Building a minibinder against a bacterial universal stress protein, round by round

The target is a universal stress protein from Verrucomicrobiota, and the binder is a 65-residue minibinder.

Target sequence: METKQPLTSSLALNRILVPVDFSGFSSKAVRYAVRFAEQFGATLYLLYVLERSSFITGTDGVVITLPEGQMMNTTKTKLAAFAAEEIKEPVPVHTEVRIGRPYEEVINLAREMQVDLIIIATHGYTGLKHVFLGSTAELVVRHAPCPVLVVREKEHEFIAE

Starting binder, the first baseline: MEERIKRYRRRARVLKERAKRAEKELEKSGDPEIKREVKDLLFMAEFFDGVAENAEKNGPFVFEV

This is the structural model for those sequences.
């Protein structure tokens, strides 16, 4: 094991925000984030955003509204488990769950915590490769207060098969 | 603005220097973890150079992988 000296304050990258949706795409984004965190000694912020539609379920025309507190607690537990599974490296990790529109909450947290880098997947919630205008990633790139690394699904990029 | 660009360029430079040192260790050991570290360092350097280049044009930077 080699000792890596984190970069100094003038070159530091301190906080990295990774929006996640528990998909393989967001797992890829987390892997990139870990690499940056190892080099810079950065803290990772994993953010999951609960959309209002997540509190509504129903069948046969019956609408059922799930309790907000229960949804928050369940989601926090799931996010903590996701972080523990995906991040084995000894990097500082903070998990955050918010309610709202995904891109807005990403931007809000980035500003609140003065995030230095956002790493976000483009096809994380629907699997639609060609969704473009209005996607969370596009809106985050447009409004981000810091650089954004966009992680896209690469078809057949060195697939081991 | 200009200070931010210089900071990104310095980050890229330091990452490349670390990659050169890691390459020397790779030649001695052949350690696949060091090989991966070299690739990661060069990727991050490319990212920050790209950020700096785009900031000179006053645009947001997107790097896709």
């Amino acid at each position: 094991m080699e000792t890596k000296q984190p970069l100094t304050s003038s070159l530091a990258l301190n906080r990295i925000l990774v929006p996640v949706d528990f998909s393989g795409f967001s797992s890829k984004a987390v892997r990139y984030a870990v690499r940056f965190a190892e080099q810079f000694g950065a803290t990772l912020y994993l953010l999951y955003v609960l959309e209002r539609s997540s509190f509504i379920t129903g069948t046969d025309g019956v609408v059922i509204t799930l309790p907000e507190g229960q949804m928050m607690n369940t989601t926090k537990t799931k996010l903590a488990a996701f972080a523990a599974e995906e991040i084995k490296e000894p990097v500082p990790v903070h998990t955050e769950v918010r309610i709202g529109r995904p891109y807005e909450e990403v931007i809000n947290l980035a500003r609140e915590m003065q995030v230095d880098l956002i790493i976000i997947a483009t096809h994380g919630y629907t699997g639609l490769k060609h969704v473009f205008l209005g996607s969370t990633a596009e809106l985050v790139v447009r409004h981000a207060p810091c650089p954004v690394l966009v992680v896209r699904e690469k078809e057949h990029e060195f697939i081991a098969e | 603005m200009e200070e931010r660009i210089k900071r990104y360029r310095r980050r890229a430079r330091v990452l490349k220097e670390r990659a050169k040192r890691a390459e020397k260790e790779l030649e001695k050991s052949g350690d696949p973890e060091i090989k991966r570290e070299v690739k990661d360092l060069l990727f991050m350097a490319e990212f920050f150079d790209g950020v700096a280049e785009n900031a000179e044009k006053n645009g947001p930077f997107v790097f896709e992988v």

Every structure here, and every statement about how well a design binds, is a computed prediction and not a laboratory measurement.

Q: Would R to Q at position 36 together with V to E at position 65 make the binder better?

A: Probably not; the pair is predicted to be far worse, so the baseline stays. In the baseline, the binder's V65 sits on its strand against the target's Y32 and V151, and its backbone pairs with V150 and R152. R36, on the binder's second helix, lies beside the target's R35, a like charge. The modelled complex no longer settles into a reliable arrangement. A likely reason is that E65 puts a charge where the target offers greasy side chains, though the round cannot separate the two replacements.

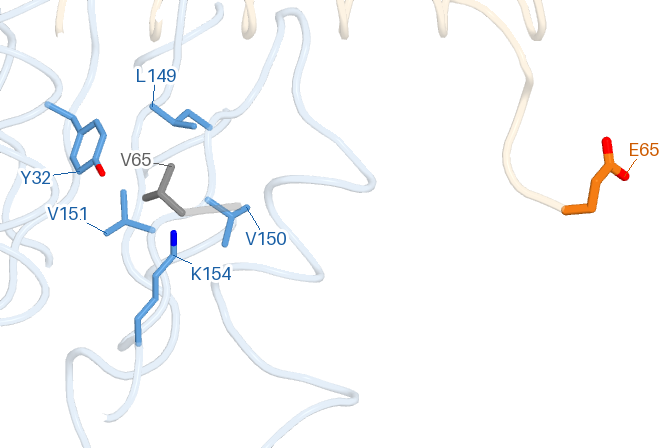
V to E at position 65, laid onto the earlier design's pose, with the old side chain gray, the new one orange and the target's Y32, L149, V150, V151 and K154 blue. Here and below, any dashes link polar atoms that lie close in one sampled model; the text goes by what most predictions agree on, which may be fewer bonds.

Q: Does the variant with R to S at position 18 and F to Y at position 43 hold on to the target more tightly?

A: Seemingly not; its predicted grip loosens badly, and the baseline stays. R18, on the binder's first helix, hydrogen-bonds to target Q39 and the backbone of Q5, and touches L7. F43, on the second helix, fits among target Y32, F36 and L149. The model gives no dependable placement for the variant. Perhaps the polar hydroxyl of Y43 is unwelcome in that greasy spot, but the shortened residue 18 may share the blame.

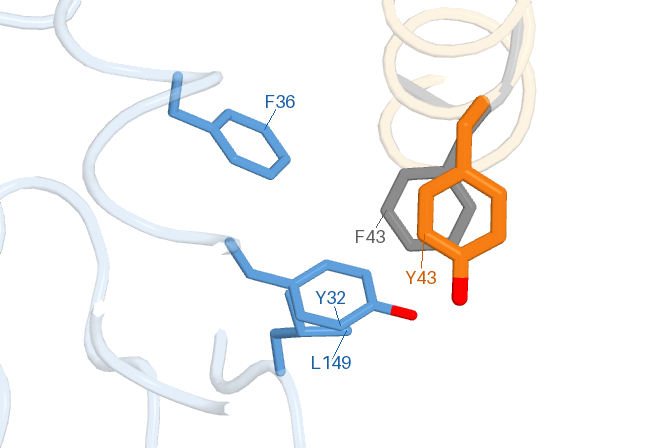
F to Y at position 43, laid onto the earlier design's pose, with the target's Y32, F36 and L149.

Q: When comparing with the running best, could you kindly tell me if the version with F to E at position 43 and F to V at position 48 has improved binding to the target?

A: No, predicted binding has declined by a wide margin, and the baseline is unchanged. Both residues are on the binder's second helix: F43 against target Y32, F36 and L149, and F48 against L13, F36 and F40. Again the model cannot place the variant with any certainty. The pair swaps one aromatic ring for a charge and another for a much smaller side chain, which probably costs greasy contact. How much each contributes is unknown.

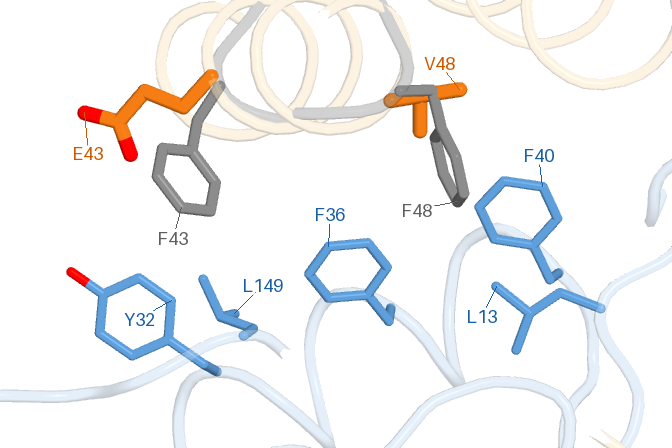
F to E at position 43 and F to V at position 48, laid onto the earlier design's pose, with the target's L13, Y32, F36, F40 and L149.

Q: Estimate whether R to L at position 18 with F to R at position 48 improves, impairs, or maintains binding.

A: Likely impairs, and severely, according to the prediction; the baseline stays. L18 cannot make the hydrogen bonds that R18 makes to target Q39 and the backbone of Q5. R48 brings a positive charge to the place where F48 meets the target's L13, F36 and F40. That charge among greasy side chains is a plausible cause, but the two changes arrive together and the modelled pose is too uncertain to show new contacts.

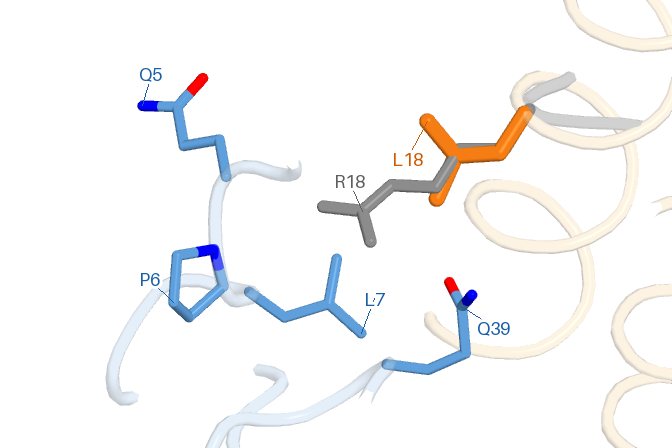
R to L at position 18, laid onto the earlier design's pose, with the target's Q5, P6, L7 and Q39.

Q: Would F to R at position 43 plus M to I at position 44 make the binder better?

A: Probably not; it looks far worse in the prediction, and the baseline stays. These neighbors on the binder's second helix have different surroundings: F43 touches target Y32, F36 and L149, while M44 touches R35, F36 and Q39. The variant has no trustworthy modelled pose. R43 probably suits its greasy surroundings poorly, as a charged side chain would, but this round alone cannot clear I44.

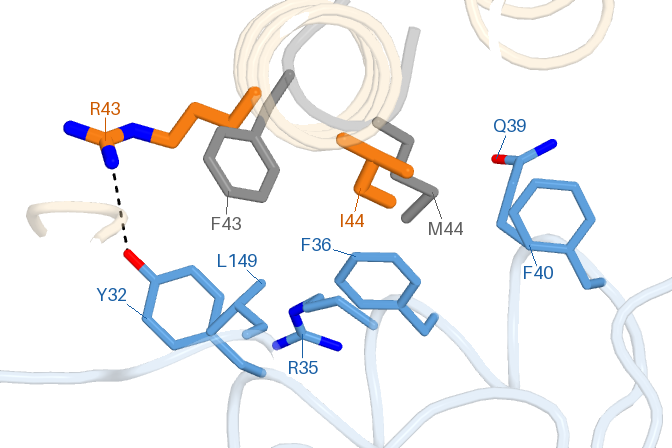
F to R at position 43 and M to I at position 44, with the target's Y32, R35, F36, Q39, F40 and L149.

Q: Does the F to W variant at position 47 hold on to the target more tightly?

A: Seemingly not; its predicted grip is far weaker, and the baseline stays. F47 sits on the binder's second helix against target F36, L117 and L149. This is a single replacement, so the loss belongs to it. W is also greasy and aromatic, which points to size: the larger ring system may not fit the space that F fills. With no settled pose, that remains an inference.

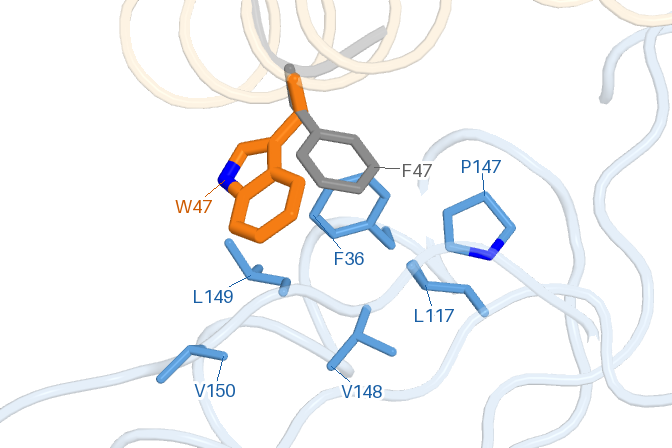
F to W at position 47, laid onto the earlier design's pose, with the target's F36, L117, P147, V148, L149 and V150.

Q: When comparing with the running best, could you kindly tell me if the version with E to S at position 37 has improved binding to the target?

A: Yes, predicted binding has improved, and S37 joins the baseline. E37, on the binder's second helix, forms a salt bridge with target K4 but also sits near E2, a like charge. S37 gives up both and only grazes Q39. Elsewhere, binder F47 and V62 gain contact with target V148, while R18 loses its hydrogen bonds to Q39 and the backbone of Q5. With gains and losses on both sides, the contacts don't explain the improvement.

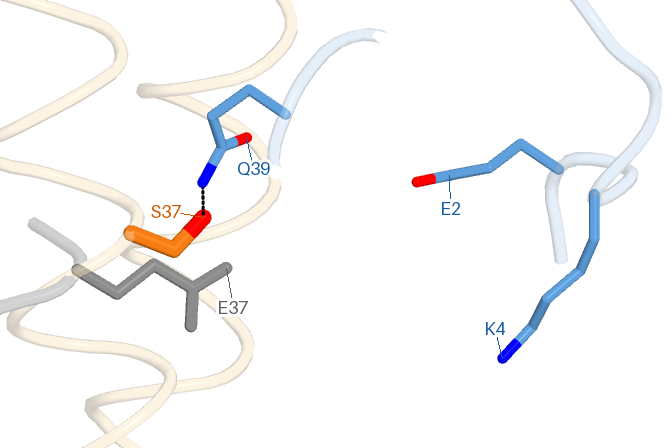
E to S at position 37, with the target's E2, K4 and Q39.

Q: Estimate whether F to Y at position 47 improves, impairs, or maintains binding.

A: Likely impairs, with a large predicted drop; the baseline stays. In this baseline F47 touches target F36, L117, P147, V148 and L149, nearly all greasy. Y differs from F by a single hydroxyl, yet the model loses any dependable pose. The likely reason is that this snug, greasy place has no good home for an added polar group.

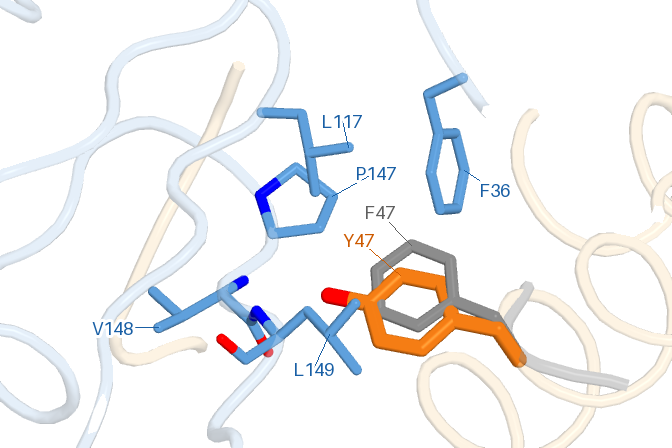
F to Y at position 47, laid onto the earlier design's pose, with the target's F36, L117, P147, V148 and L149.

Q: Would F to Y at position 63 together with E to I at position 64 make the binder better?

A: Probably, yes; the prediction is better, and both replacements enter the baseline. The two residues are on the binder's strand. Position 63 keeps its backbone pairing with target V148 and V150, and Y63 also touches L149. I64 gives up the salt bridge that E64 had with R152, but rests against both V150 and R152. Greasy contact may be worth more than the salt bridge here, though the round doesn't show which replacement helps.

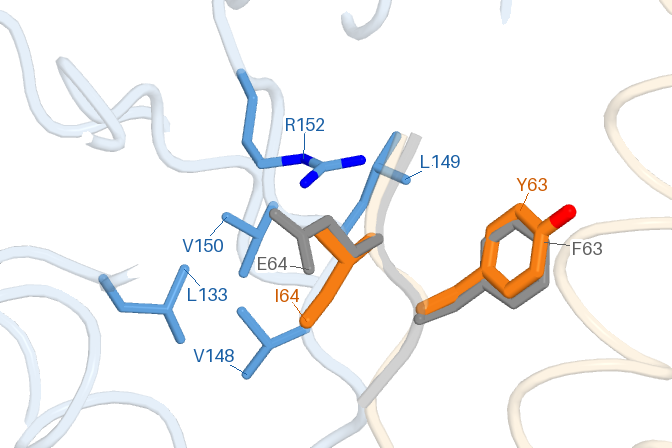
F to Y at position 63 and E to I at position 64, with the target's L133, V148, L149, V150 and R152.

Q: Does the variant with S to N at position 37 and M to I at position 44 hold on to the target more tightly?

A: Seemingly not; its predicted grip stays similar, so the baseline stays. On the second helix, N37 makes a hydrogen bond to target Q39 that S37 lacks. I44 keeps the contacts of M44 with F36, Q39 and F40 but loses R35. A gain at one position may be offsetting a loss at the other. I44 is at least tolerated in this company, which turns more suspicion for the earlier failure with R43 onto R43.

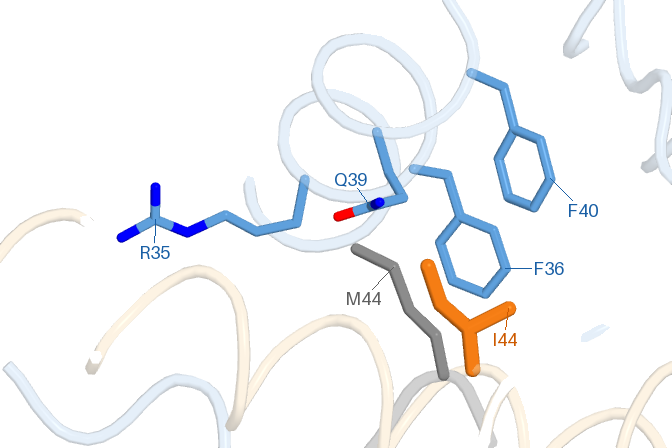
M to I at position 44, with the target's R35, F36, Q39 and F40.

Q: When comparing with the running best, could you kindly tell me if the version with M to L at position 44 has improved binding to the target?

A: No, predicted binding has declined, and the baseline stays. L44 still touches target F36 and F40 and adds L13, but it loses the contacts M44 has with R35 and Q39. The tolerated I44 also lost R35 yet kept Q39, so losing touch with Q39 may be what matters. Being a single replacement, L44 accounts for the drop.

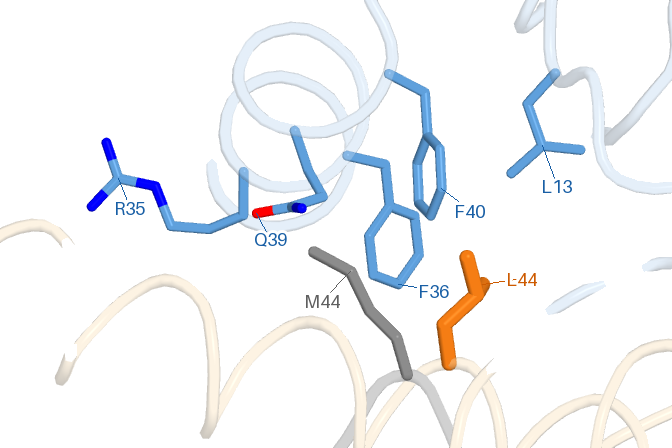
M to L at position 44, with the target's L13, R35, F36, Q39 and F40.

Q: Estimate whether S to N at position 37 with P to Q at position 60 improves, impairs, or maintains binding.

A: Likely improves, by prediction, and both replacements join the baseline. N37 again hydrogen-bonds to target Q39, a natural match of two polar side chains. Q60, in the loop before the binder's strand, touches V141 just as P60 did. Elsewhere, binder R36 gains a salt bridge with target E38, and I64 reaches V131. N37 brought no clear gain when paired with I44, so the credit cannot be assigned to either replacement.

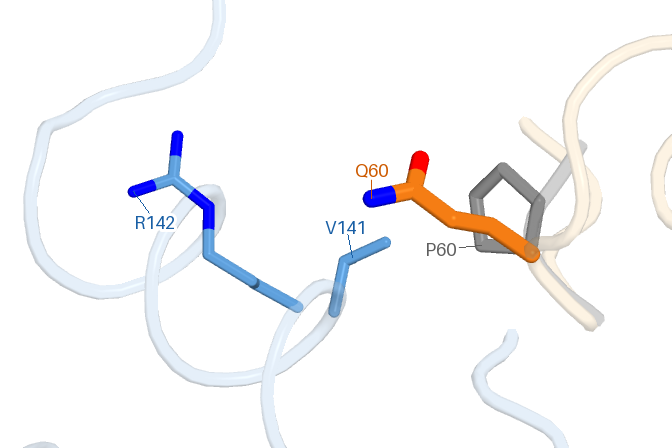
P to Q at position 60, with the target's V141 and R142.

Q: Would R to K at position 11 plus R to E at position 36 make the binder better?

A: Probably not; it looks unchanged in the prediction, and the baseline stays. On the first helix, K11 keeps contact with target L11 and a hydrogen bond to the backbone of A12, but loses S10. On the second, E36 has no lasting contact: it gives up the salt bridge of R36 with E38, but also the like charge of R35 nearby. Those two effects may roughly cancel.

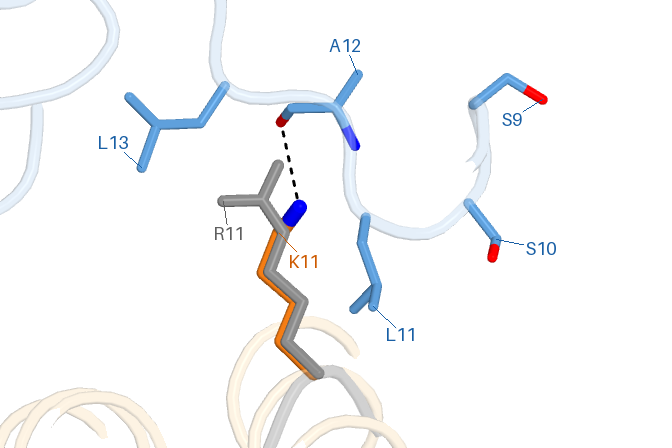
R to K at position 11, with the target's S9, S10, L11, A12 and L13.

Q: Does the V to T variant at position 65 hold on to the target more tightly?

A: Seemingly not; its predicted grip stays similar, and the baseline stays. T65 still touches target Y32 and V151 and keeps backbone pairing with V150, though it loses contact with L149. Its side chain adds a hydrogen bond to the backbone of R152. T is close to V in size and carries no charge, which probably explains why the strand accepts it.

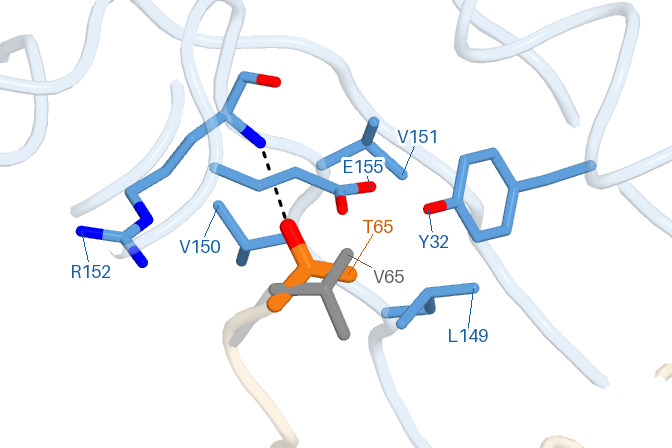
V to T at position 65, with the target's Y32, L149, V150, V151, R152 and E155.

Q: When comparing with the running best, could you kindly tell me if the version with R to I at position 11 and F to V at position 47 has improved binding to the target?

A: No, predicted binding is on a par, and the baseline stays. I11 loses the hydrogen bonds R11 makes to the backbone of target S10 and A12, but touches L11 and F40. V47 keeps F36 and L149 while losing L117. Unlike W and Y at this position, V is smaller than F and still greasy, which may be why it is tolerated.

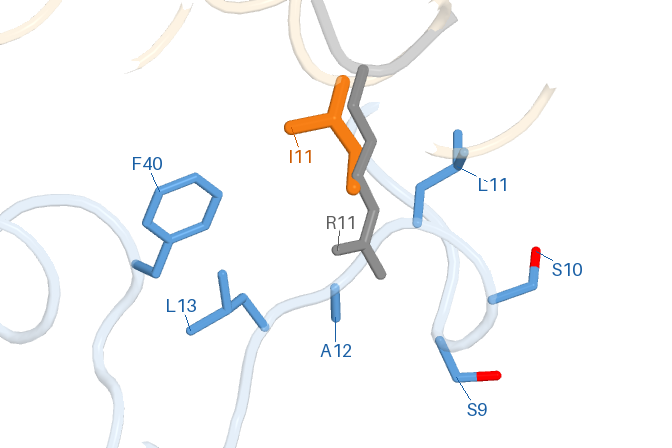
R to I at position 11, with the target's S9, S10, L11, A12, L13 and F40.

Q: Estimate whether R to D at position 4 with D to L at position 40 improves, impairs, or maintains binding.

A: Likely impairs, the prediction says, and the baseline stays. R4, at the start of the first helix, only brushes target P145 and C146, and D4 touches nothing lasting. D40, on the second helix, forms a salt bridge with R35; L40 still touches R35 but cannot pair with its charge. That lost salt bridge is the likelier cause, although D4 came along with it.

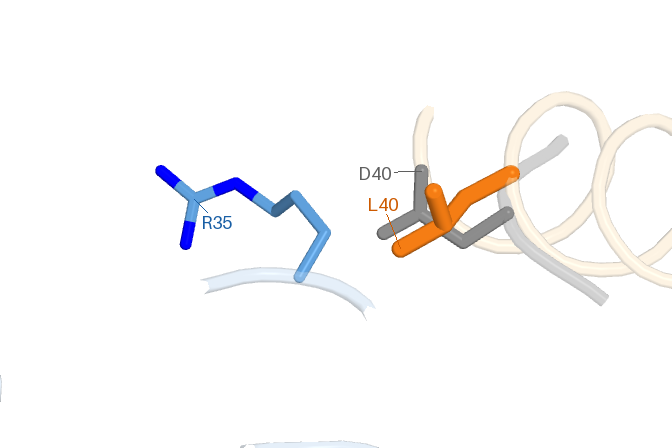
D to L at position 40, with the target's R35.

Q: Would R to I at position 11 together with V to G at position 14 make the binder better?

A: Probably not; it looks unchanged by prediction, and the baseline stays. Both positions, on the first helix, lose their lasting contacts: R11 had S10, L11 and A12 on the target, and V14 had L11. Meanwhile binder F48 gains contact with target L13 and F40. Those gains may make up for the losses, which would suggest that this stretch of helix contributes little.

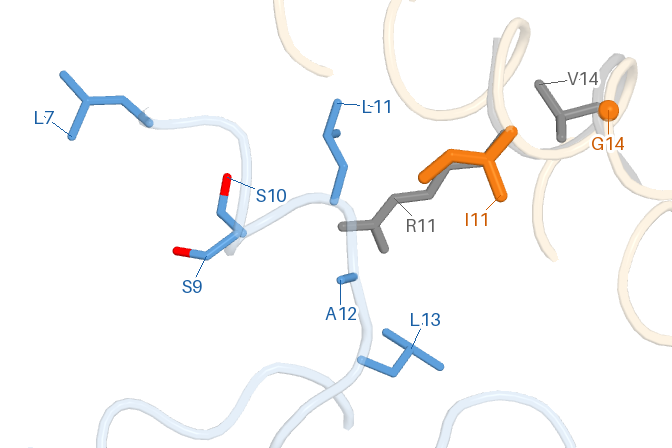
R to I at position 11 and V to G at position 14, with the target's L7, S9, S10, L11, A12 and L13.

Q: Does the variant with R to I at position 11 and L to F at position 41 hold on to the target more tightly?

A: Seemingly not; its predicted grip stays similar, and the baseline stays. I11 keeps contact with target L11 but not the hydrogen bonds to the backbone of S10 and A12. F41, on the second helix, touches Q39 just as L41 does, so its larger ring appears to gain little. Binder D40 picks up a hydrogen bond to Q39, while V51 loses P147 and I64 loses V131.

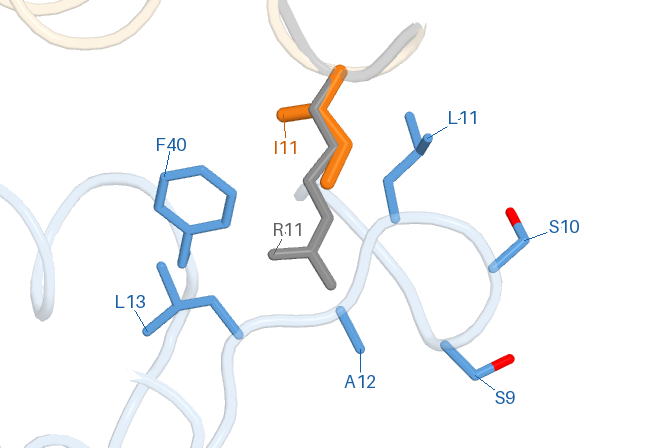
R to I at position 11, with the target's S9, S10, L11, A12, L13 and F40.

Q: When comparing with the running best, could you kindly tell me if the version with N to E at position 37 and Q to Y at position 60 has improved binding to the target?

A: No, predicted binding is on a par, and the baseline stays. E37 loses the hydrogen bond of N37 to target Q39 and only skims that residue. The larger Y60 keeps V141 and adds R142, and binder F43 gains F158. The extra contact may balance the lost hydrogen bond, but the pair leaves this open.

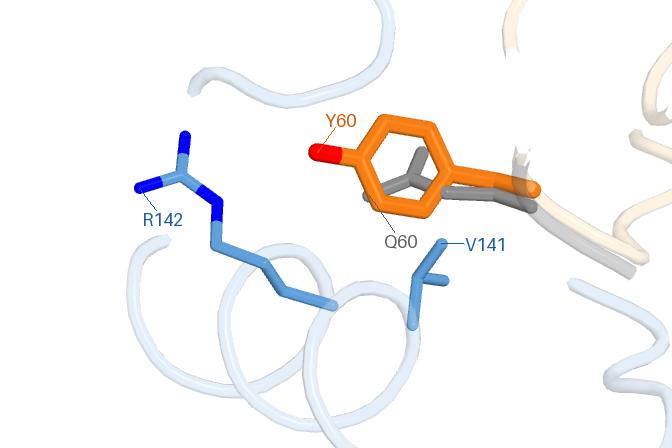
Q to Y at position 60, with the target's V141 and R142.

The best design overall is the one carrying N37, Q60, Y63 and I64, and it is predicted to be far better than the starting binder.

Final binder: MEERIKRYRRRARVLKERAKRAEKELEKSGDPEIKRNVKDLLFMAEFFDGVAENAEKNGQFVYIV

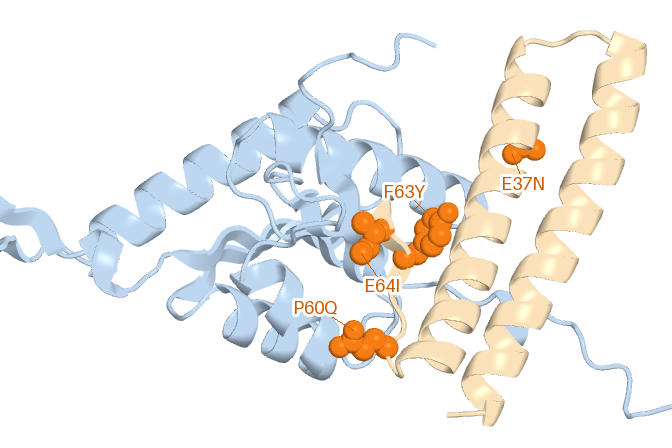
The whole final complex, with the target pale blue, the binder pale orange, and the side chains that differ from the start shown as orange spheres.

What do the predictions favor against this target? Above all, a greasy face on the binder's second helix. Position 47 is the clearest case: F suits target F36, L117 and L149, W and Y each fail alone, and V passes alongside another change. F is also favored at 43, near Y32, F36 and L149, and at 48, near L13, F36 and F40. Every replacement tried at those two fails, though always in a pair.

Around that face, polar partners help. D40 is worth keeping for its salt bridge with target R35, and N37 can hydrogen-bond to Q39, although its own benefit is unproven. At 44, M is preferred to L, while I seems tolerable.

On the strand, position 65 wants a small, uncharged side chain such as V or T beside Y32 and V151; E there comes with a collapse, in a pair. Y63 and I64 are favored together, as backbone pairing continues along V148 and V150.

The first helix is more forgiving at 11, where K and I pass in pairs, and perhaps at 14. Position 18 is less certain, since S and L both appear only in failing pairs. The main things to avoid are charge or extra bulk in the greasy center, and giving up the partner of R35.